Designing an antibody Fv against an aminomethyltransferase C-terminal domain-containing protein

The target, an aminomethyltransferase C-terminal domain-containing protein from Gammaproteobacteria (possibly one domain of it): MARKQTRKLVGFKLDAKSARPLEGHIVLSSSTQADCAITGNVTSCEYSSTLGANIGMAFVGIEQHDVGTKFPIRVDHGEVVMAEVVNLPFYDADNARQEVL

The starting antibody Fv: VH: QVQLKQSGPGLVQPSQSLSITCTVSGFSLTKYIVHWVRQSPGKGLEWLGLIVSRGQTEYSPAFISRLSISEDNSKSQVFFKMNSLQADDTAIYFCARSNHRINALVMDYWGQGTSVTVSS VL: DIVMTQSQKFMSTTVGDRVSITCKASQNINNYLAWYQQKPGQSPKLLIYSASNRATGVPDRFTGSGSGTDFTLTISNMQSEDLADYFCQQAYSGSNPTFGGGTKLEIK

In silico complex, binder last:
């Protein structure tokens, strides 16, 4: 492929009850389409006890990078979990503070 | 102590390539993001790109056609290469670290800079 | 790209004064703003992140404030070592980092 930026590094959060992504788990273009594309990968993820959520970073596709966009991650055993793009450190308006891990 | 030390040429002829090595100490390249930023009188500070674990990169759209960032983790080195330099590429080039625990785009430690002049 | 504007390129001041440097973003960036200090011949040094958090070792006379689009770096009790260029930078996830044009503090 010609050298064009097709992916962007973003922060993400996902529910603590979801299976936790690991570095290398892939980002998909769709959670439901059989022929969906690989659009990125997780670079880090860990649990935040302050937020009660898993937070991490991932490369995502250009169409997936806006804050608030939800995107699917394929984790172990073919399971797909849904993450949401956030700024890191995560801004929690209800708590008016930022987590620094 | 966290340090980023830069080496590379200070004078480059037009159409040639610029290569700068950023040698880091006090932190692991596998856990931190390294950015490249340049500073010129006409355009101020400009972000050029980043490299993150396992050599994954993101480049500014303005520079992606001629910029390559790579690393050798065993030597704690990040390599910057930019092709086809012209006079308006004259600037001070910096490598800088960020930590996603603070913010992935906030650069908490900077190299000393490499002053690059593109002669006519 | 998000445009960061520092409308004052130069500010004259004296030791002991209170100085405020402003920065405006072209769109809402919440509190994802950093301030850097750069002395002549040196690289930038991080002062403030997340609009108001001081980086390690930064004196408490440096205060960051603002959110959304309008941000201020305030230096109380100005010292001679504070004479430098000051840059704001947006750090909003999903966009390329962009910097303000800088504000140079000078002695009267």

The starting site had three parts. Heavy-chain CDR-H2 and nearby framework met the target's N-terminal stretch, Arg3 to Leu9, along with Glu23, Asn41 and Phe59. CDR-H3 reached target Glu46 and Met57, both on strands, and shared the target loop from Asn87 to Tyr91 with the light chain.

Below, antibody residues are labelled heavy-chain or light-chain, and all others belong to the target. Numbering is sequential along each chain. All structures and binding effects here were computed, and only experiments could confirm them.

1. Heavy-chain Y59D was paired with light-chain Y32F. The heavy-chain tyrosine had rested on target Arg3 and hydrogen-bonded through its backbone to Gln5. The light-chain tyrosine had touched Asn87, Pro89 and Tyr91, bonding to the backbone of the latter two. Predicted affinity decreased, and the starting design was kept. The complex could not be modelled reliably, so the new contacts were unknown, although phenylalanine lacks the hydroxyl needed for those loop bonds.

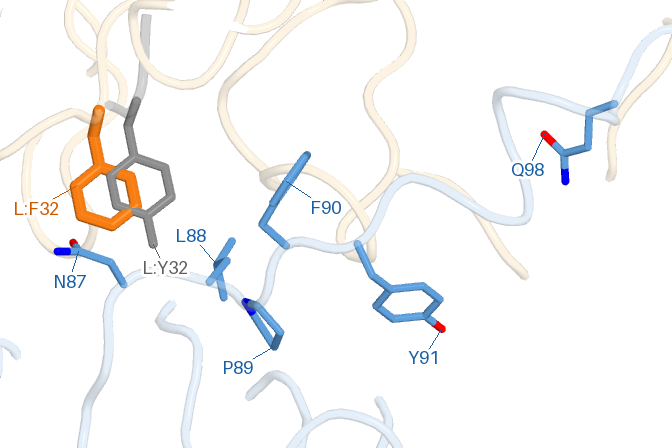
Light-chain Y32F, with the old side chain gray, the new one orange, and target residues including Asn87, Pro89 and Tyr91 blue. The close-ups each come from a single predicted structure, whose polar contacts are dashed; the description keeps to bonds found in a majority of the models.

2. This round combined heavy-chain E58Q and I102P. The glutamate had formed a salt bridge with target Lys8, touched Gln5 and bonded to the Leu9 backbone; the isoleucine had only grazed Leu88 and Pro89. A large predicted gain followed, and both mutations were carried forward. In a shifted pose, glutamine kept those contacts except the salt bridge, while proline settled against Gly11, Ile55, Gly56, Met57 and Leu88. Heavy-chain His100 gained hydrogen bonds to Thr43 and Ser44. Proline's compact, rigid ring probably suited this patch of glycines and nonpolar side chains, though neither mutation was tested alone.

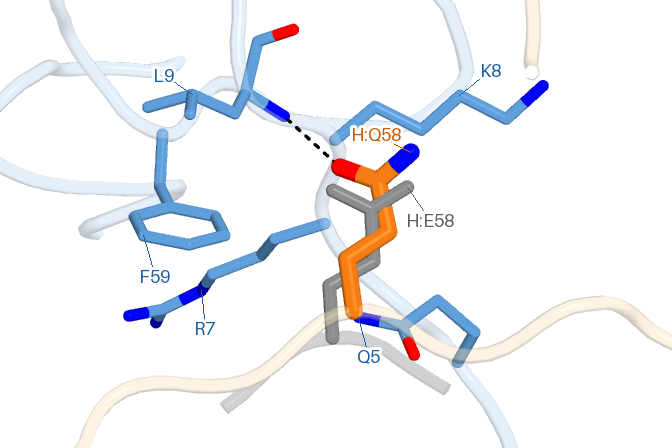
Heavy-chain E58Q with target Gln5, Lys8 and Leu9.

3. Next came heavy-chain N103V and V106I. The asparagine had touched target Leu88 and bonded to its backbone, whereas the valine had no lasting contact. Predicted affinity increased, making this the best design so far. The pose moved again: heavy-chain Val103 lay against Pro89, Phe90 and Tyr91, heavy-chain Ile106 reached Phe90, and heavy-chain Ala104 formed a backbone-to-backbone bond with Pro89. Covering the loop's rings with nonpolar side chains plausibly outweighed the lost asparagine bond.

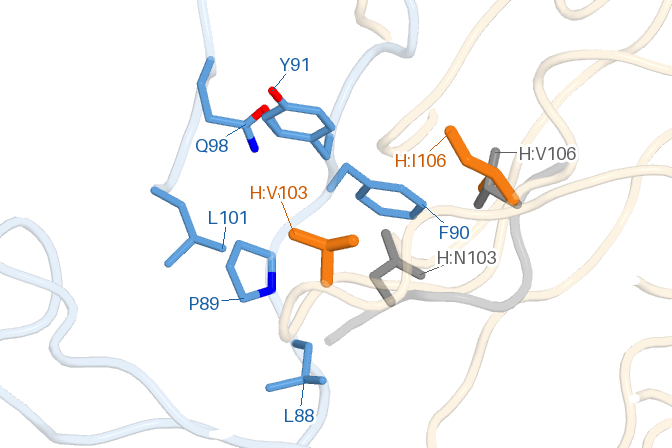
Heavy-chain N103V and V106I near target Leu88 to Tyr91, with the old binder overlaid on the new pose.

4. Heavy-chain S53N and R101S replaced a serine that brushed target Glu23 and an arginine that formed a salt bridge with Glu46. The predicted loss was large, and both were discarded. Asparagine bonded to Glu23 and the Thr43 backbone, but the new serine found no steady partner, and CDR-H3 lost backbone bonds to Ser44 and Pro89. Removing the long, charged side chain may have loosened that loop.

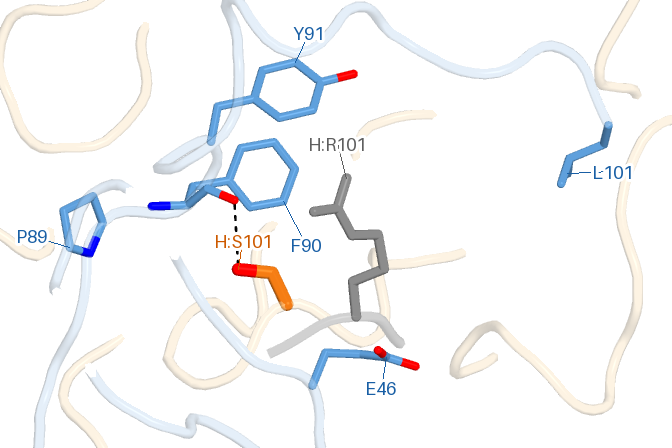
Heavy-chain R101S with target Glu46, Tyr91 and Leu101.

5. Heavy-chain T57D was tried with heavy-chain Y109F. The threonine's backbone had bonded to target Gln5, and the tyrosine had no persistent contact. Predicted affinity decreased, so the round 3 design stood. Aspartate only skimmed Gln5 and Phe59, and phenylalanine made no steady contact either. The lost Gln5 bond was a possible cause: changing a side chain can disturb a bond made by the backbone.

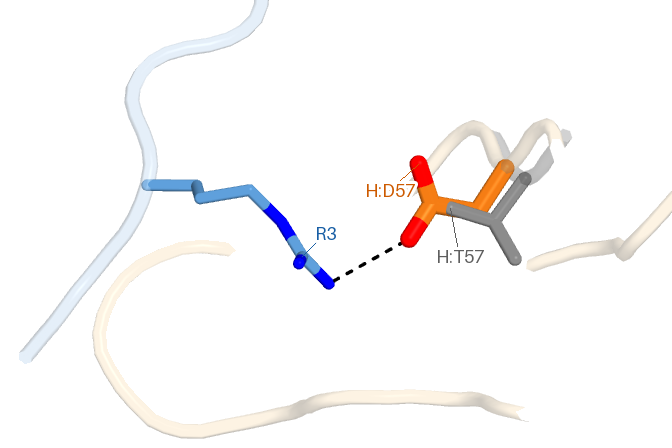
Heavy-chain T57D with target Arg3.

6. The mutations were heavy-chain L50Y and light-chain Y92E. The leucine had lightly touched target Leu9 and Phe59, and the tyrosine had leaned on Val67 and Asn87. Predicted affinity decreased sharply, and neither was kept. The new tyrosine reached Leu9, but neighbouring CDR-H2 residues lost bonds to Gln5 and the Leu9 backbone, while gaining one to the Arg7 backbone. Glutamate retained only a glancing contact with Asn87. Crowding in CDR-H2 and the loss of aromatic packing in CDR-L3 could both have contributed.

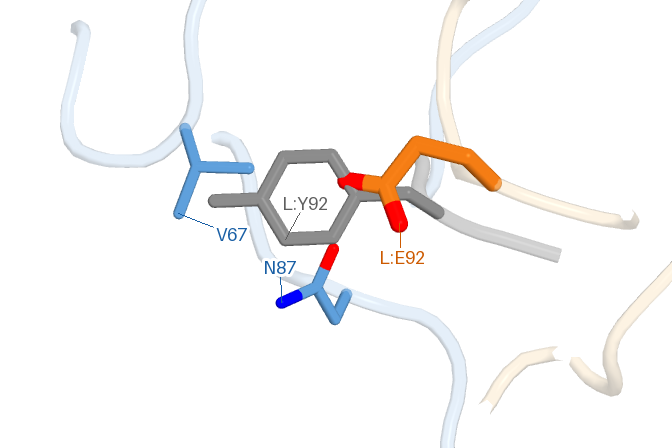
Light-chain Y92E with target Val67 and Asn87.

7. Heavy-chain L50V changed the same leucine, at the edge of target Leu9 and Phe59, and heavy-chain D108S changed an aspartate with no steady contact. The pair brought a large predicted loss and was dropped. Neither new residue engaged the target, yet heavy-chain Gln58 lost its packing against Lys8, and heavy-chain Ala104 its contacts with Pro89 and Phe90. Direct contacts did not explain so large an effect; the old residues may have supported the antibody's loops.

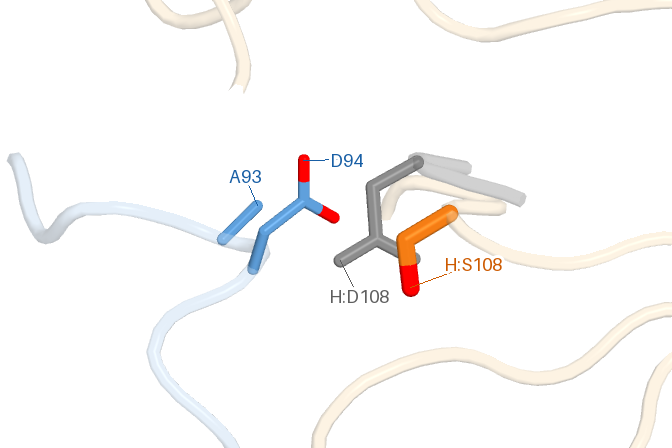
Heavy-chain D108S with target Ala93 and Asp94.

8. Light-chain Y49L and S93D followed. The framework tyrosine had lain against target Phe90 and Asp92, while the serine had bonded to Asn87 and the backbones of Gly11 and Val86. Predicted affinity decreased, leaving the best design so far unchanged. Leucine held Phe90 but not Asp92, and aspartate lost all of the serine's steady contacts. A likely factor was that a carboxylate cannot donate hydrogen bonds to backbone carbonyls as a hydroxyl can.

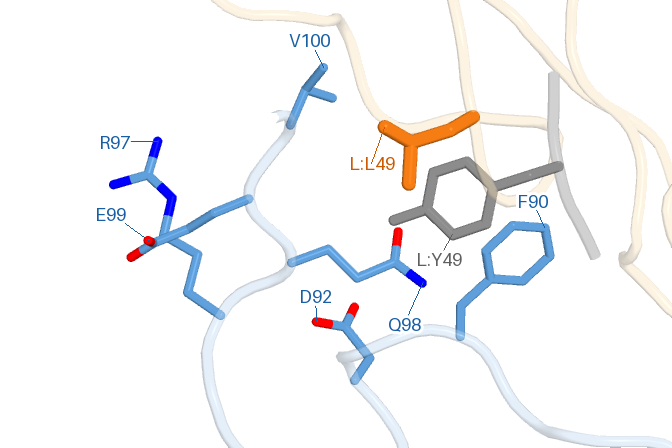
Light-chain Y49L with target Phe90, Asp92 and Arg97 to Val100.

9. This round joined heavy-chain H100E to light-chain G94S. The histidine had touched and hydrogen-bonded to target Thr43, with its backbone bonded to Ser44; the glycine's backbone had bonded to Lys8. The result was a predicted loss, and both were set aside. Glutamate merely grazed Thr43, Ser44 and Met57, and serine had no lasting contact. The histidine ring probably fitted these strands better than a negative charge, and glycine may have allowed a backbone shape that serine disfavored.

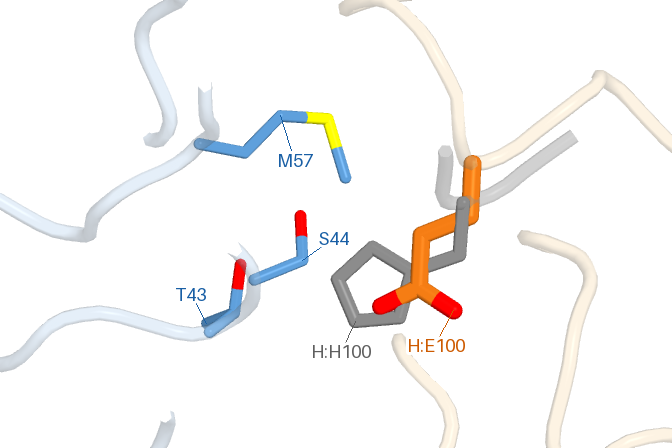
Heavy-chain H100E with target Thr43, Ser44 and Met57.

10. Heavy-chain N99Q altered an asparagine resting on target Tyr91, and light-chain P97V a proline with no steady target contact. Predicted affinity increased, and both entered the best design so far. Glutamine, longer by one methylene, bonded to the Tyr91 backbone, while valine stayed out of steady contact. Heavy-chain Ile33, Leu50 and His100 gained packing against Met57, Leu9 and Ser44, respectively, although some other CDR-H3 contacts disappeared. The extra reach may have helped, but an indirect effect of the valine could not be excluded.

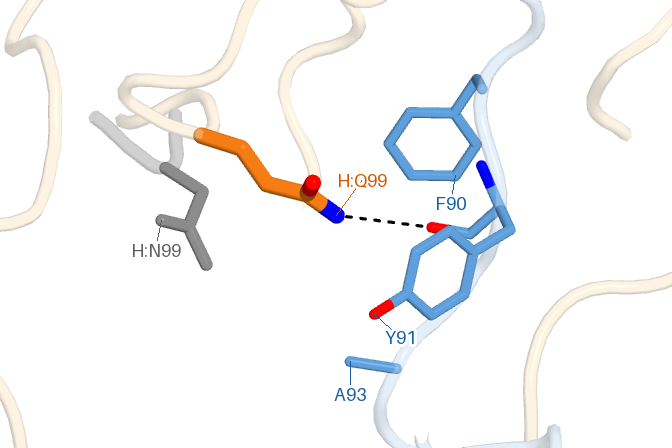
Heavy-chain N99Q with target Phe90, Tyr91 and Ala93.

11. Light-chain T56Y and A91Y introduced two tyrosines. The threonine had bonded to target Asp92 through both side chain and backbone, and the alanine's backbone had bonded to Asn87. A large predicted loss ruled out the pair. The pose shifted, light-chain Tyr56 only brushed Arg97, and light-chain Tyr91 had no steady partner. The bulky rings apparently could not preserve the close approach of the smaller residues, and a new salt bridge from heavy-chain Arg101 to Asp92 did not compensate.

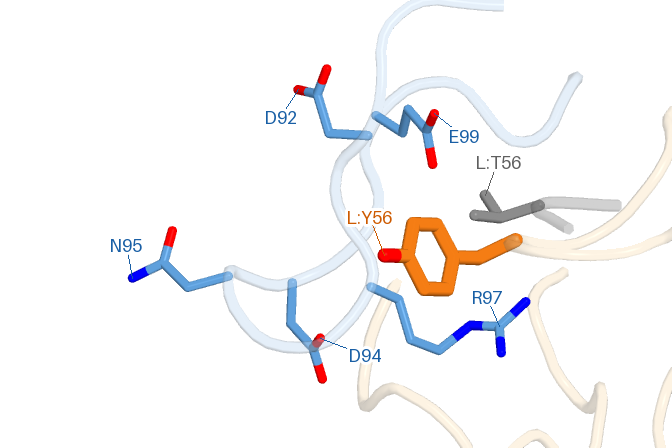
Light-chain T56Y with target Asp92, Asp94 and Arg97.

12. Heavy-chain P102L and V103N changed adjacent CDR-H3 residues. The proline had sat on target Gly11, Ile55 and Gly56, with a backbone-to-backbone bond to Leu88; the valine had touched Leu88, Pro89, Phe90 and Leu101. Predicted affinity decreased greatly, and the round 10 design stood. In an altered pose, leucine met Glu46, Ile55 and Gly56 but lost Gly11 and the Leu88 bond. Asparagine touched Pro89 and Tyr91 and bonded to the Phe90 and Tyr91 backbones. As in rounds 2 and 3, a snug nonpolar fit seemed to matter more than side-chain hydrogen bonds here.

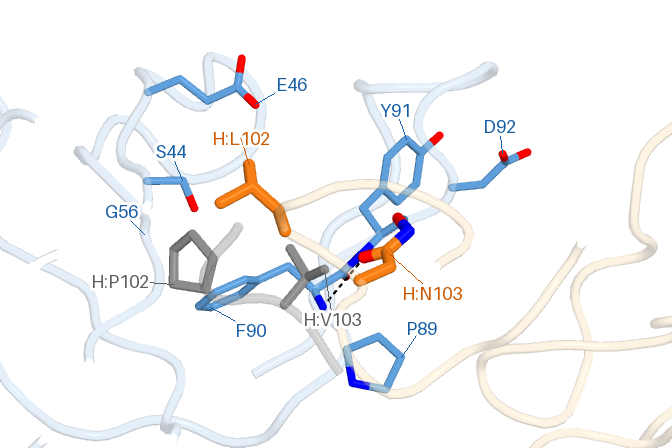
Heavy-chain P102L and V103N near target Glu46, Gly56 and Pro89 to Tyr91, with the old binder overlaid on the new pose.

13. Heavy-chain R101K was combined with heavy-chain A104L. By now the arginine lay against target Tyr91 and hydrogen-bonded to it, and the alanine's backbone bonded to Asn87 and Leu88. The predicted loss was large, so neither was retained. Lysine formed a salt bridge with Asp92 in place of the Tyr91 contacts, and leucine scarcely reached Leu88. Positive charge alone may not have replaced arginine's flat guanidinium group, and leucine's bulk may have held the backbone away from the target loop.

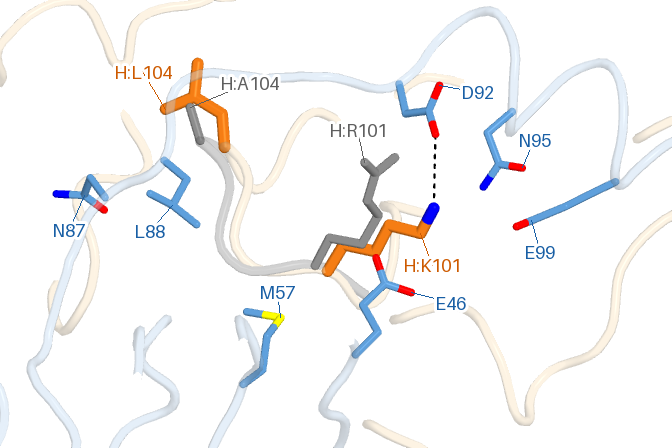
Heavy-chain R101K and A104L with target Glu46, Asn87, Leu88 and Asp92.

14. Heavy-chain Q56G accompanied light-chain Y32L. The glutamine had bonded to target Asn41 and touched Phe59; the tyrosine had covered Asn87 and Leu88 and bonded to the Asn87 backbone. Predicted affinity decreased, and both were dropped. Glycine kept only a faint contact with Phe59, though the backbone of heavy-chain Gly55 picked up Asn41. Leucine touched Asn87 and Pro89 without a hydrogen bond, and CDR-H3 lost bonds to Tyr91. Together with round 1, this suggested a role for the tyrosine hydroxyl, although neither round isolated it.

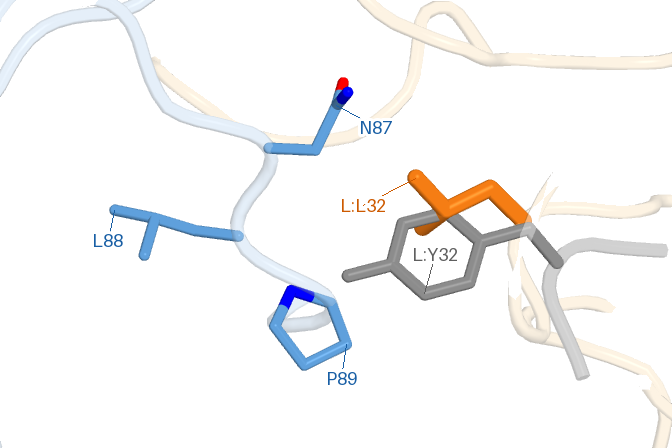
Light-chain Y32L with target Asn87, Leu88 and Pro89.

15. Heavy-chain S53R and P102V replaced a serine now bonded to target Glu23 and the proline that contacted Gly11, Ile55, Gly56 and Leu88. Predicted affinity decreased steeply, and the pair was rejected. Arginine made a salt bridge with Glu23, but valine only skimmed Met57 and Phe90. Losing the proline's fit was a likely cause, since designs with isoleucine, leucine or valine there all fared worse in the predictions.

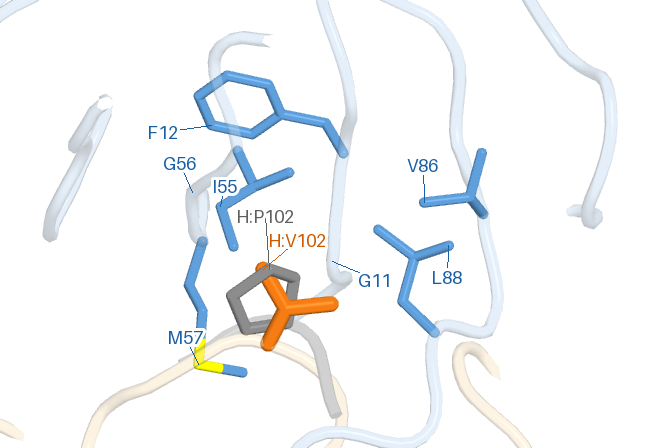
Heavy-chain P102V with target Gly11, Ile55, Gly56, Met57 and Leu88.

The best design overall came from round 10 and showed a large predicted gain over the start. It carried heavy-chain E58Q, N99Q, I102P, N103V and V106I, plus light-chain P97V.

Its sequence: VH: QVQLKQSGPGLVQPSQSLSITCTVSGFSLTKYIVHWVRQSPGKGLEWLGLIVSRGQTQYSPAFISRLSISEDNSKSQVFFKMNSLQADDTAIYFCARSQHRPVALIMDYWGQGTSVTVSS VL: DIVMTQSQKFMSTTVGDRVSITCKASQNINNYLAWYQQKPGQSPKLLIYSASNRATGVPDRFTGSGSGTDFTLTISNMQSEDLADYFCQQAYSGSNVTFGGGTKLEIK

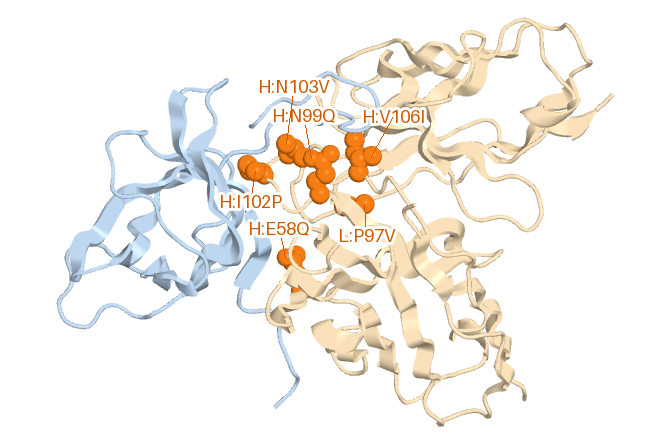
The whole final complex, with the target pale blue, the binder pale orange and side chains that differ from the start as orange spheres.

Because mutations came in pairs, the preferences of single positions remained inferences. The predictions favored a CDR-H3 with a compact nonpolar centre: heavy-chain Pro102 against target Gly11, Ile55 and Gly56, heavy-chain Val103 and Ile106 around Phe90, and a small heavy-chain Ala104 whose backbone could reach Asn87 and Leu88. Beside these they favored polar residues with suitable reach and shape, namely heavy-chain Gln99 and Arg101 at Tyr91, and heavy-chain His100 at Thr43.

Around that centre, the favored design kept aromatic light-chain Tyr32 and Tyr49 on the target's Asn87 to Asp92 loop, with small light-chain Thr56 and Ala91 bonding to its ends. CDR-H2 supplied polar contacts to Gln5, Glu23, Asn41 and the Leu9 backbone, and a neutral heavy-chain Gln58 sufficed beside Lys8. The predictions argued against enlarging the small loop-binding residues, resizing heavy-chain Leu50 or trading CDR-H3 fit for a new salt bridge. They also discouraged acidic side chains at the positions tried, since every pair that introduced one gave a predicted loss.